Tuning a minibinder against a bacterial acetyltransferase

The target is a protein from Enterobacterales annotated as a histone acetyltransferase, and the sequence here may be just one domain of it. The binder is a 77-residue minibinder.

Target sequence: MKNKHIRLRQTQPSDAIILPEIEKSAGQLFATLEDLSWISEHGVQNVESHLKFIEKQSHWVAVNESNKLVGFIMTQALPESLFIHELSVSKEWQNQGIGKLLIQHVIDKAKEKQFSAVTLTTFRHVLWNAPFYQRFGFVILPNNEIPASLQEILMHEVTEGGFAPETRCAMKFDISR

Starting binder: MKIHYNFPDERLRRLLAKNTRRLVRAIERGESEGAVERKIVAVDMLLHQLFPELEEAIDRGIEAFRARIRERYRRAQ

In silico complex, binder last:
């Protein structure tokens, strides 16, 4: 039984020091991609950034039976949706359903807080990105349906993050329906 | 696929200026060819947002610039 004995909990400030290592581990999958291999060497969220999300109580970790942190998810409230800012699962713990567990937790939190949707941005054609979220029930938003808040995020990815805009997409999981 | 963002021209012009300066500094500092290319992508996208009527001219200019950058990095090996 995959993800048996995985617990989710709200992230504590004392967890923050390990989170960049988890993100770096998760990003190693990109090393196998020819035109996106630079992502495996791309900078990750630093400890200070994680602490800001932890203080807002918008950050959760997945822990194993040994209390080792194996994944995390962090969110940002936008006007109409709860946006997944980062979802990372350590390489050795991937493909065991932990990512799905973290996403479901955010969907449950979005319902409790009366958001109409959960949203994210991701690579359109990378198998563990948009295709993964589509199987979970997210849909890719057509360009003319991307709200201003997500357009801002996508623009930032290009101007500050170095992402090619045609490789990225915005996705939505509709709660209010 | 050319994504169109609904941003005021003044804001796009400030982003273009900022990203043009970043591109120039990256070249002057000798940053990796990949890092330079990613900054070219940002400038290219901003130019297309501001001047959609000049699409072909922008594409030609950007490709010529990329060719000069590739030659610069080849010579530096």
């Amino acid at each position: 039984m995959k993800n048996k004995h995985i617990r989710l909990r709200q992230t504590q400030p004392s967890d923050a020091i390990i989170l960049p290592e988890i993100e770096k581990s998760a990003g190693q999958l990109f090393a196998t991609l020819e035109d996106l291999s630079w992502i495996s060497e791309h900078g990750v969220q630093n400890v200070e950034s994680h602490l800001k999300f932890i203080e807002k109580q918008s950050h959760w970790v997945a822990v194993n039976e040994s209390n080792k942190l194996v994944g995390f998810i962090m969110t940002q409230a936008l006007p109409e949706s709860l946006f997944i800012h980062e979802l990372s699962v350590s390489k050795e713990w991937q493909n065991q359903g932990i990512g799905k567990l973290l996403i479901q937790h955010v969907i449950d939190k979005a319902k409790e807080k009366q958001f109409s949707a959960v949203t994210l941005t991701t690579f359109r054609h990378v198998l563990w990105n948009a295709p993964f979220y589509q199987r979970f029930g997210f849909v890719i938003l057509p360009n003319n349906e991307i709200p201003a808040s997500l357009q801002e995020i996508l623009m930032h990815e290009v101007t500050e993050g170095g992402f090619a805009p045609e490789t990225r997409c915005a996705m939505k999981f509709d709660i209010s329906r | 696929m050319k994504i169109h963002y609904n941003f005021p021209d003044e804001r796009l012009r400030r982003l273009l200026a900022k990203n043009t300066r970043r591109l120039v500094r990256a070249i002057e500092r000798g940053e990796s060819e990949g890092a330079v290319e990613r900054k070219i992508v940002a400038v290219d996208m901003l130019l297309h947002q501001l001047f959609p009527e000049l699409e072909e001219a922008i594409d030609r200019g950007i490709e010529a610039f990329r060719a000069r950058i590739r030659e610069r990095y080849r010579r530096a090996q």

The site is a largely helical stretch of the target from Q151 to E166, together with N143 and W38. It offers nonpolar side chains, such as L154, M155, V158 and P165, beside the acidic E152 and E160. The binder meets it with an N-terminal loop and two helices. Below, W38 and all residues numbered above 77 belong to the target, and the rest belong to the binder.

Every structure and outcome here comes from a prediction model, and none from an experiment. Each candidate is made from, and compared with, the best design so far, called the template.

1. R11K ranks about level with the template. In the binder's first helix, R11 forms a salt bridge with the target's E152, and lysine makes the same bridge. Either positive side chain appears to serve, and the template keeps its arginine.

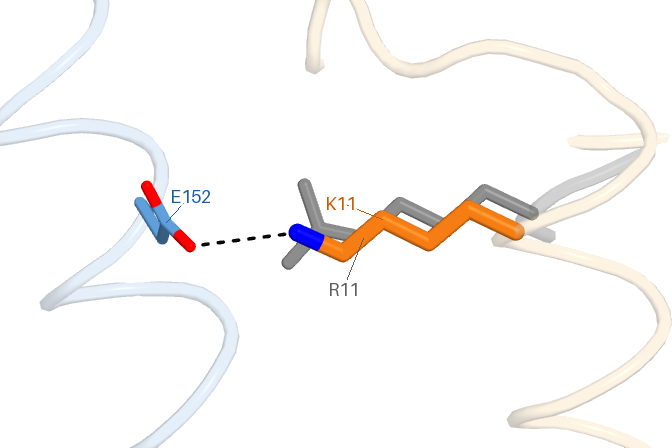
R11K beside the target's E152, with the old side chain in gray, the new one in orange and target residues in blue. Here and below, any dashes link polar atoms that lie close in one sampled model; the text counts only contacts that most of the models share.

2. R13E + T20V + L54R is predicted to impair binding greatly, and the model cannot place the binder with confidence. R13 and T20 sit in the first helix and L54 in a loop, none in steady contact with the target. The contacts therefore don't explain the drop, though trading a leucine for a charged residue could disturb the binder's own packing.

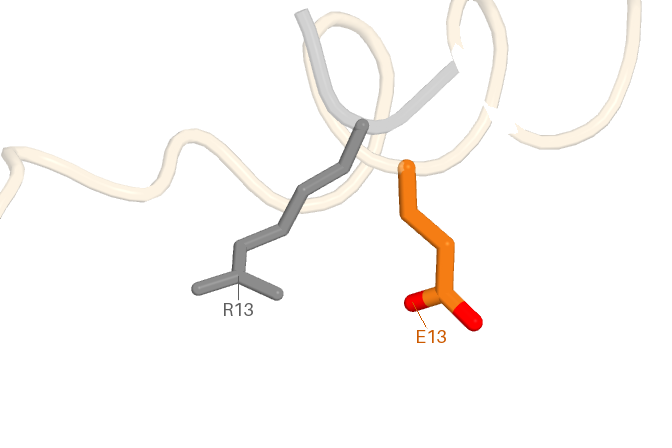
R13E, overlaid on the template's pose, with no target residue near enough to draw.

3. F7K + R38Q + L46F scores far below the template and yields no reliable pose. In the template, F7 in the N-terminal loop lies against Q151, E152 and M155. In the second helix, R38 rests on the target's W38 and G162, and L46 on T159. Losing the aromatic ring at position 7 may be costly, but all three contact points change at once.

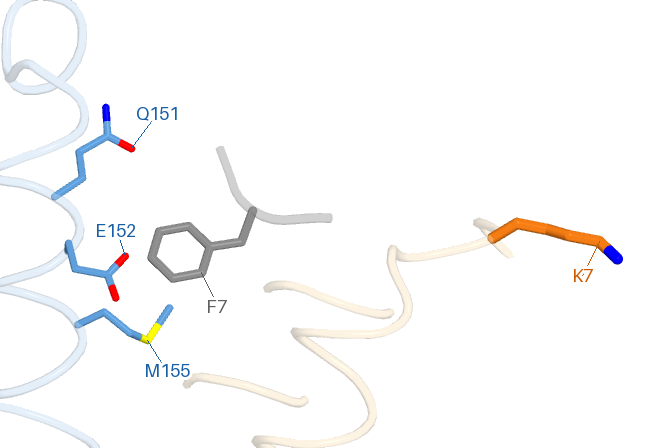
F7K, overlaid on the template's pose, with the target's Q151, E152 and M155.

4. With M1S + F7I + R38Q, predicted binding is much weaker and the binder's placement is uncertain. M1 only grazes R124, N143 and E166, which makes the other two substitutions likelier causes. Isoleucine keeps position 7 nonpolar but lacks a flat ring, while glutamine at 38 is shorter than arginine and uncharged.

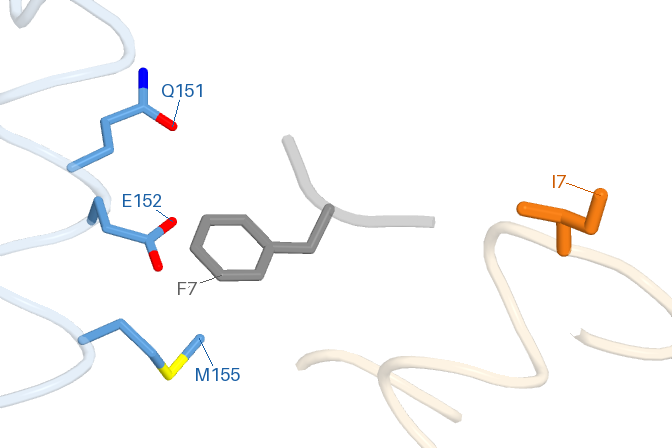
F7I, overlaid on the template's pose, near the target's Q151, E152 and M155.

5. K18R ranks worse. The lysine, in the first helix, forms a salt bridge with E160, while the arginine version has no dependable pose. Since the charge is unchanged, the size or geometry of arginine's broad tip may suit this spot less well.

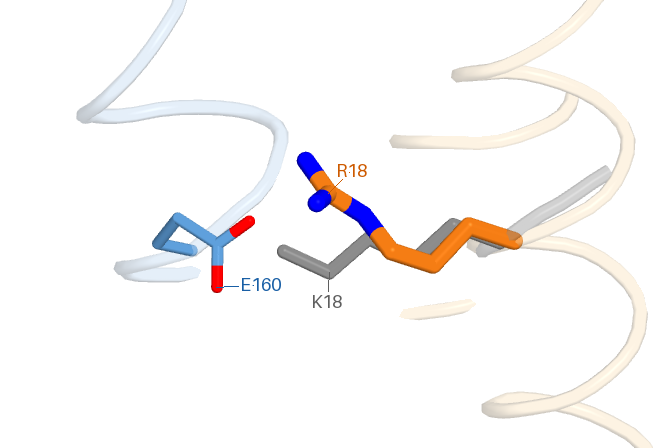
K18R, overlaid on the template's pose, with the target's E160.

6. H4N makes the binder less likely to bind, by the model, and leaves its position in doubt. H4 lies in the N-terminal loop and just brushes Q151. So faint a contact does not account for the result.

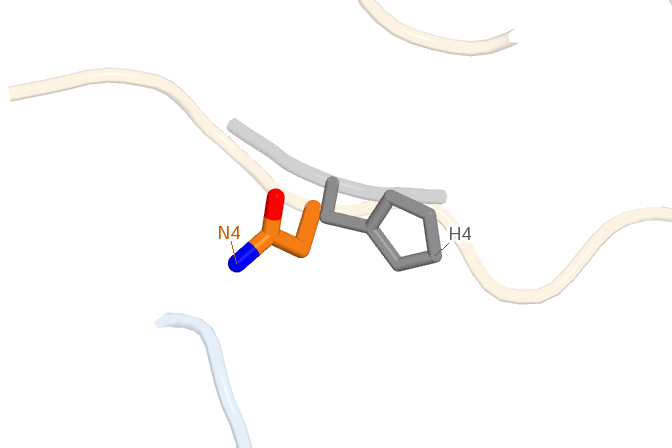
H4N, with no target residue close enough to show.

7. R22A is predicted to impair binding, and no convincing complex emerges. From the first helix, R22 both hydrogen-bonds to the backbone of T159 and forms a salt bridge with E160. Alanine's methyl group can do neither, which is the likely reason.

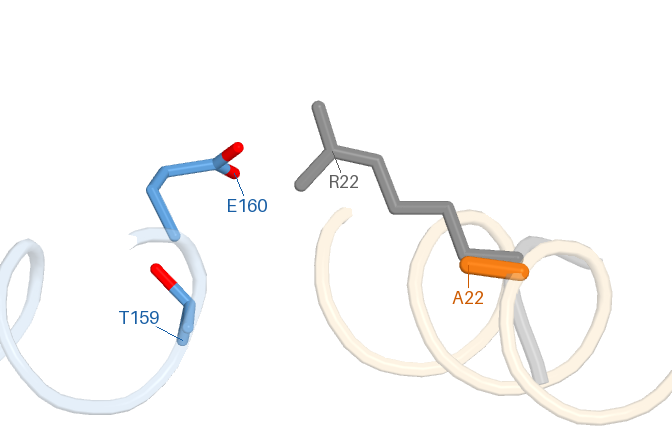
R22A beside the target's T159 and E160.

8. N6H scores below the template, without a trustworthy pose. The loop residue N6 hydrogen-bonds to Q151 through its backbone, which histidine could do in principle. Asparagine may instead help shape the loop, but the contacts leave this open.

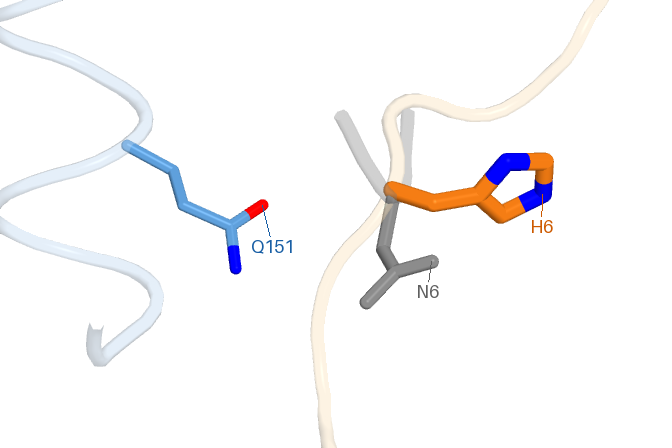
N6H, overlaid on the template's pose, with the target's Q151.

9. For L12I + R22Y + L46F, predicted binding is weaker and the docking is unresolved. L12, in the first helix, is only at the fringe of M155. Tyrosine at 22 cannot make the salt bridge with E160, and phenylalanine at 46 adds bulk where leucine meets T159. The loss of R22 fits the alanine result, though it is not isolated here.

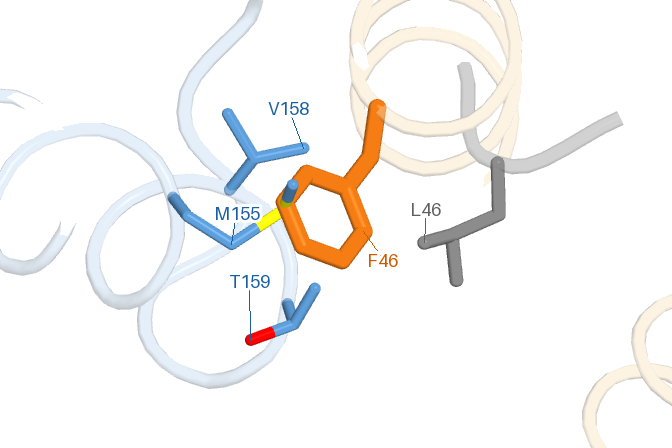
L46F, overlaid on the template's pose, among the target's M155, V158 and T159.

10. L12Y + R22Q + R38Q ranks far worse, and the model settles on no clear arrangement. Two interface arginines become neutral, removing the charge that pairs with E160 and shortening the side chain that covers the target's W38. A larger ring also arrives near M155. Any of these could contribute.

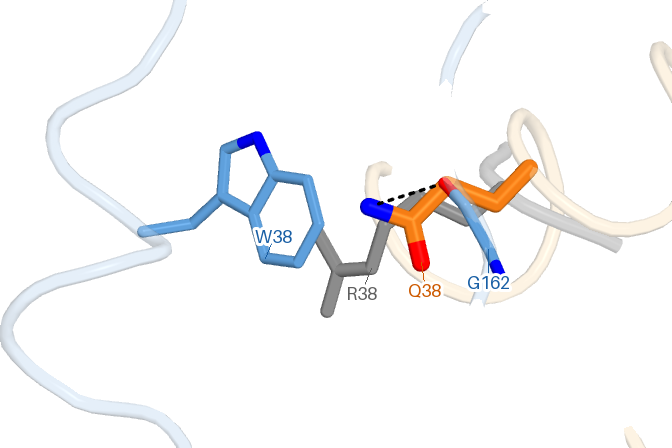
R38Q next to the target's W38 and G162.

11. M1H + F7V + L15V is much less likely to bind, by the model, and cannot be placed reliably. M1 and the first helix's L15 make only glancing contacts, the latter with M155. F7 is the substantial contact of the three, and valine is probably too small to span Q151, E152 and M155 as the ring does.

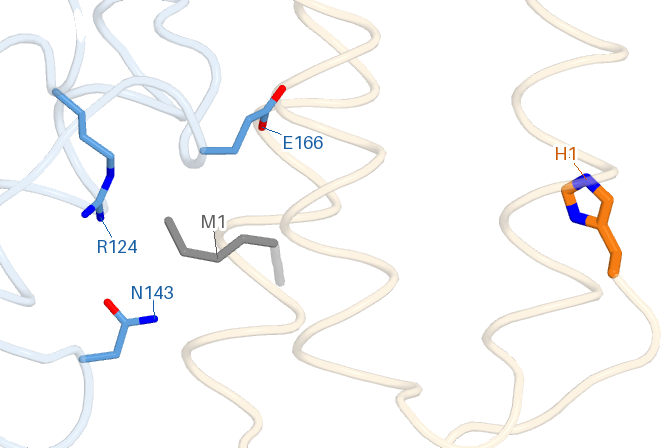
M1H, overlaid on the template's pose, with the target's R124, N143 and E166.

12. I3Q + L15G + L46Y scores far below the template, with an uncertain pose. The loop's I3, which rests on P165, turns polar, and L46 gives way to a larger ring beside T159. Glycine at 15 removes a side chain near M155 and may also loosen the first helix. Their effects cannot be separated.

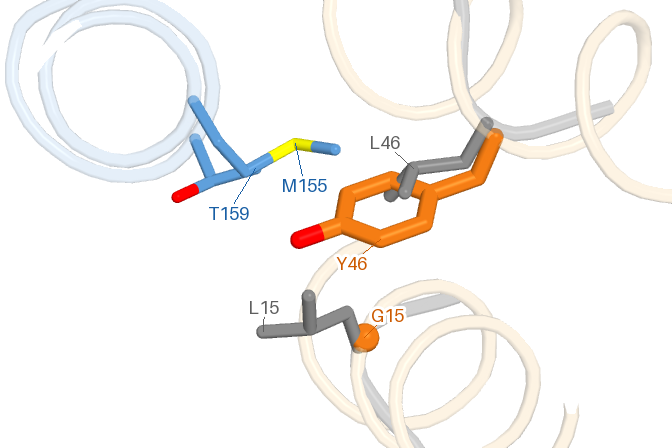
L46Y and L15G, overlaid on the template's pose, with the target's M155 and T159.

13. M45F is predicted to improve binding greatly. In the second helix, M45 packs against M155 and V158, and phenylalanine keeps both contacts while reaching T159 and P165 too. L15 now settles against M155, although the backbone hydrogen bond from N6 to Q151 is lost. A broad, rigid ring seems to fill this mostly nonpolar patch better than a slender, flexible methionine. This candidate becomes the template.

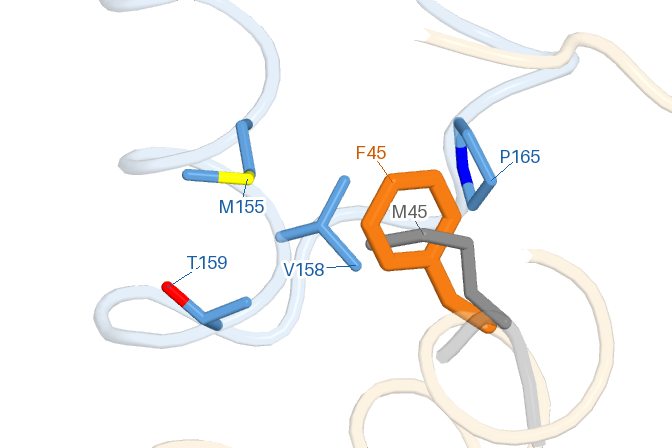
M45F among the target's M155, V158, T159 and P165.

14. F7W ranks worse than the new template. Tryptophan still lies against E152 and M155 but loses phenylalanine's contact with Q151. Being aromatic is apparently not enough, and the larger ring may not sit as neatly along the target's helix.

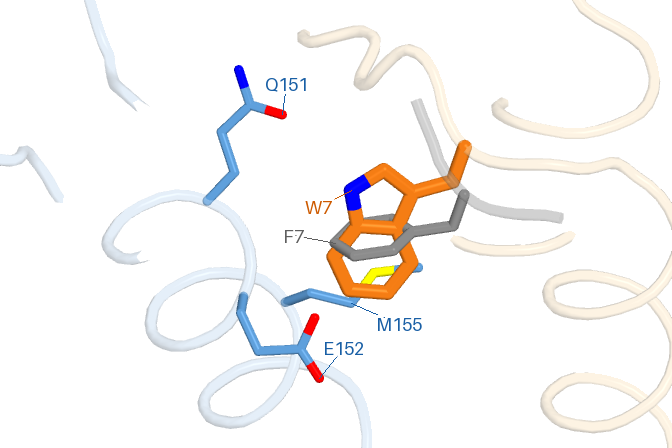
F7W with the target's Q151, E152 and M155.

15. With K2E + R13E + T20V, predicted binding is stronger. The loop's K2 has no steady target contact, and E2 only skims N143, while positions 13 and 20 still make no lasting contact. The gains appear elsewhere: I3 reaches E166, A42 packs against V158, and N6 recovers its hydrogen bond to Q151. The effect is probably indirect, and no single substitution can take the credit. R13E and T20V also appeared in candidate 2, which casts suspicion on L54R there, although the rest of the sequence differs too. All three substitutions join M45F in the template.

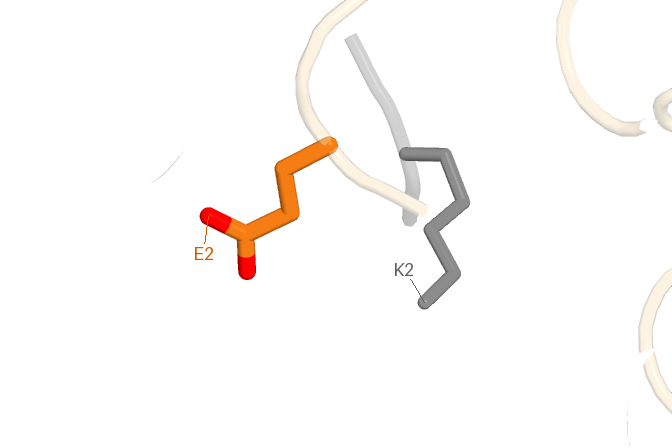
K2E, with no target residue within drawing range.

16. I3M + F7Q + A42T is predicted to impair binding severely. Methionine at 3 leaves P165 and E166 for N143, and glutamine at 7 keeps only M155 of the ring's three partners. In the second helix, T42 hydrogen-bonds to the backbone of V158 and touches T159, in place of alanine's packing on V158. Elsewhere, N6 loses its bond to Q151, R38 loses G162 and L46 loses M155. One new hydrogen bond does not seem to repay so much lost contact.

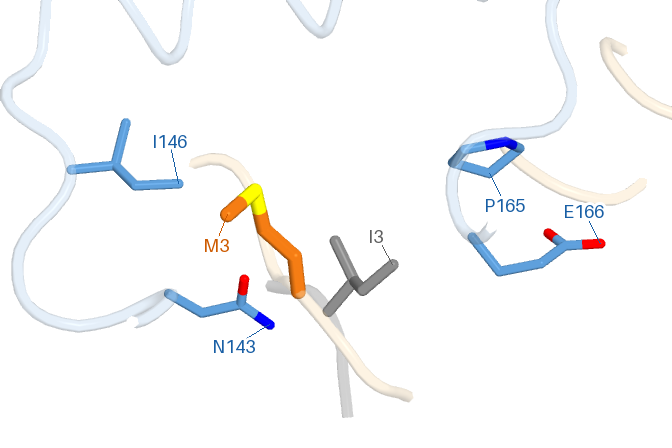
I3M with the target's N143, I146, P165 and E166.

17. Y5W + R11Y + A42P ranks far worse, and the model finds no dependable pose. The loop's Y5 normally lies across Q151, L154 and M155, where tryptophan may be too large. Tyrosine at 11 gives up the salt bridge with E152, and proline at 42 could distort the second helix where it meets V158. Each is a plausible cause.

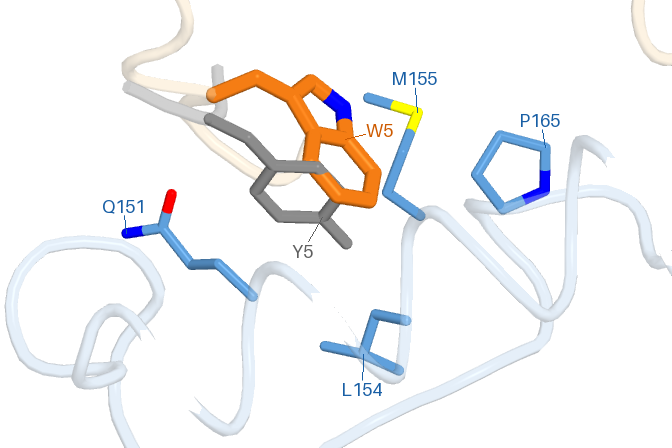
Y5W, overlaid on the template's pose, with the target's Q151, L154, M155 and P165.

18. R38F scores far below the template. Phenylalanine touches the target's W38 and G162 just as arginine does, and the only contact lost is between the binder's V41 and A164. That hardly explains so large a drop. Arginine's reach, or the attraction between its positive charge and the tryptophan ring, may matter. This would also fit the poor showing of every candidate carrying R38Q.

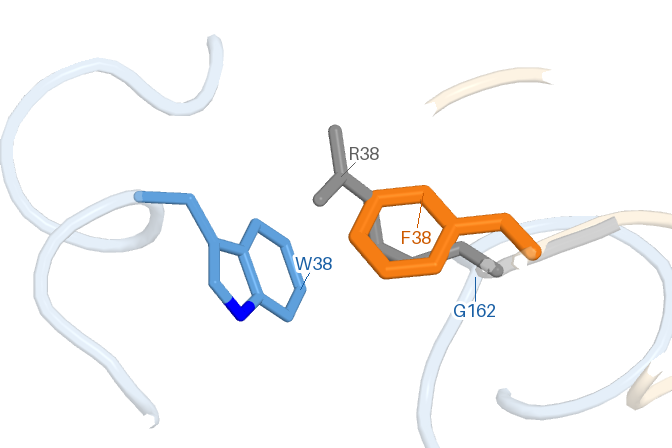
R38F against the target's W38 and G162.

The best design overall is candidate 15, which carries K2E + R13E + T20V + M45F. It ranks far better than the starting binder, and its interface is predicted with confidence.

Final binder: MEIHYNFPDERLERLLAKNVRRLVRAIERGESEGAVERKIVAVDFLLHQLFPELEEAIDRGIEAFRARIRERYRRAQ

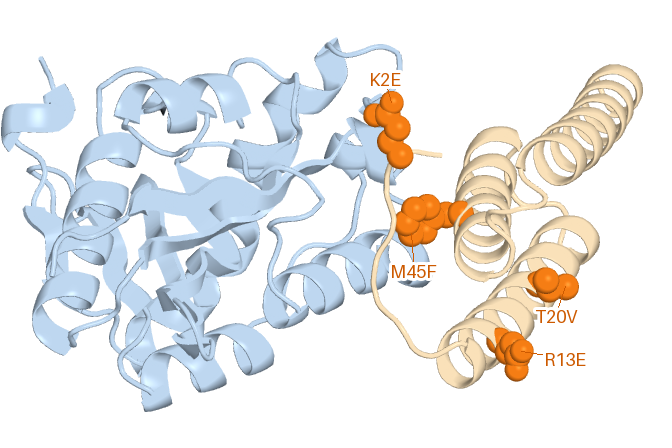
The whole final complex, with the target in pale blue, the binder in pale orange and the side chains that differ from the start as orange spheres.

The predictions favor a binder that covers the target's nonpolar patch around M155, V158 and P165. Phenylalanine at 45 is the one substitution that improves predicted binding on its own, and A42, L46 and V41 pack nearby. The N-terminal loop adds I3 on P165 and E166, Y5 on Q151, L154 and M155, and F7 on Q151, E152 and M155. At position 7 the model prefers phenylalanine to tryptophan, and smaller or polar replacements appear only in combinations that rank far worse.

Around that patch, the predictions favor positive side chains: arginine or lysine at 11 for E152, lysine at 18 for E160, arginine at 22 for T159 and E160, and arginine at 38 against the target's W38. They argue against removing the charge at 22 or 38, or replacing H4 or N6 casually. They also caution against larger rings at 5 and 46 and against threonine or proline at 42, though those substitutions are tested only alongside others.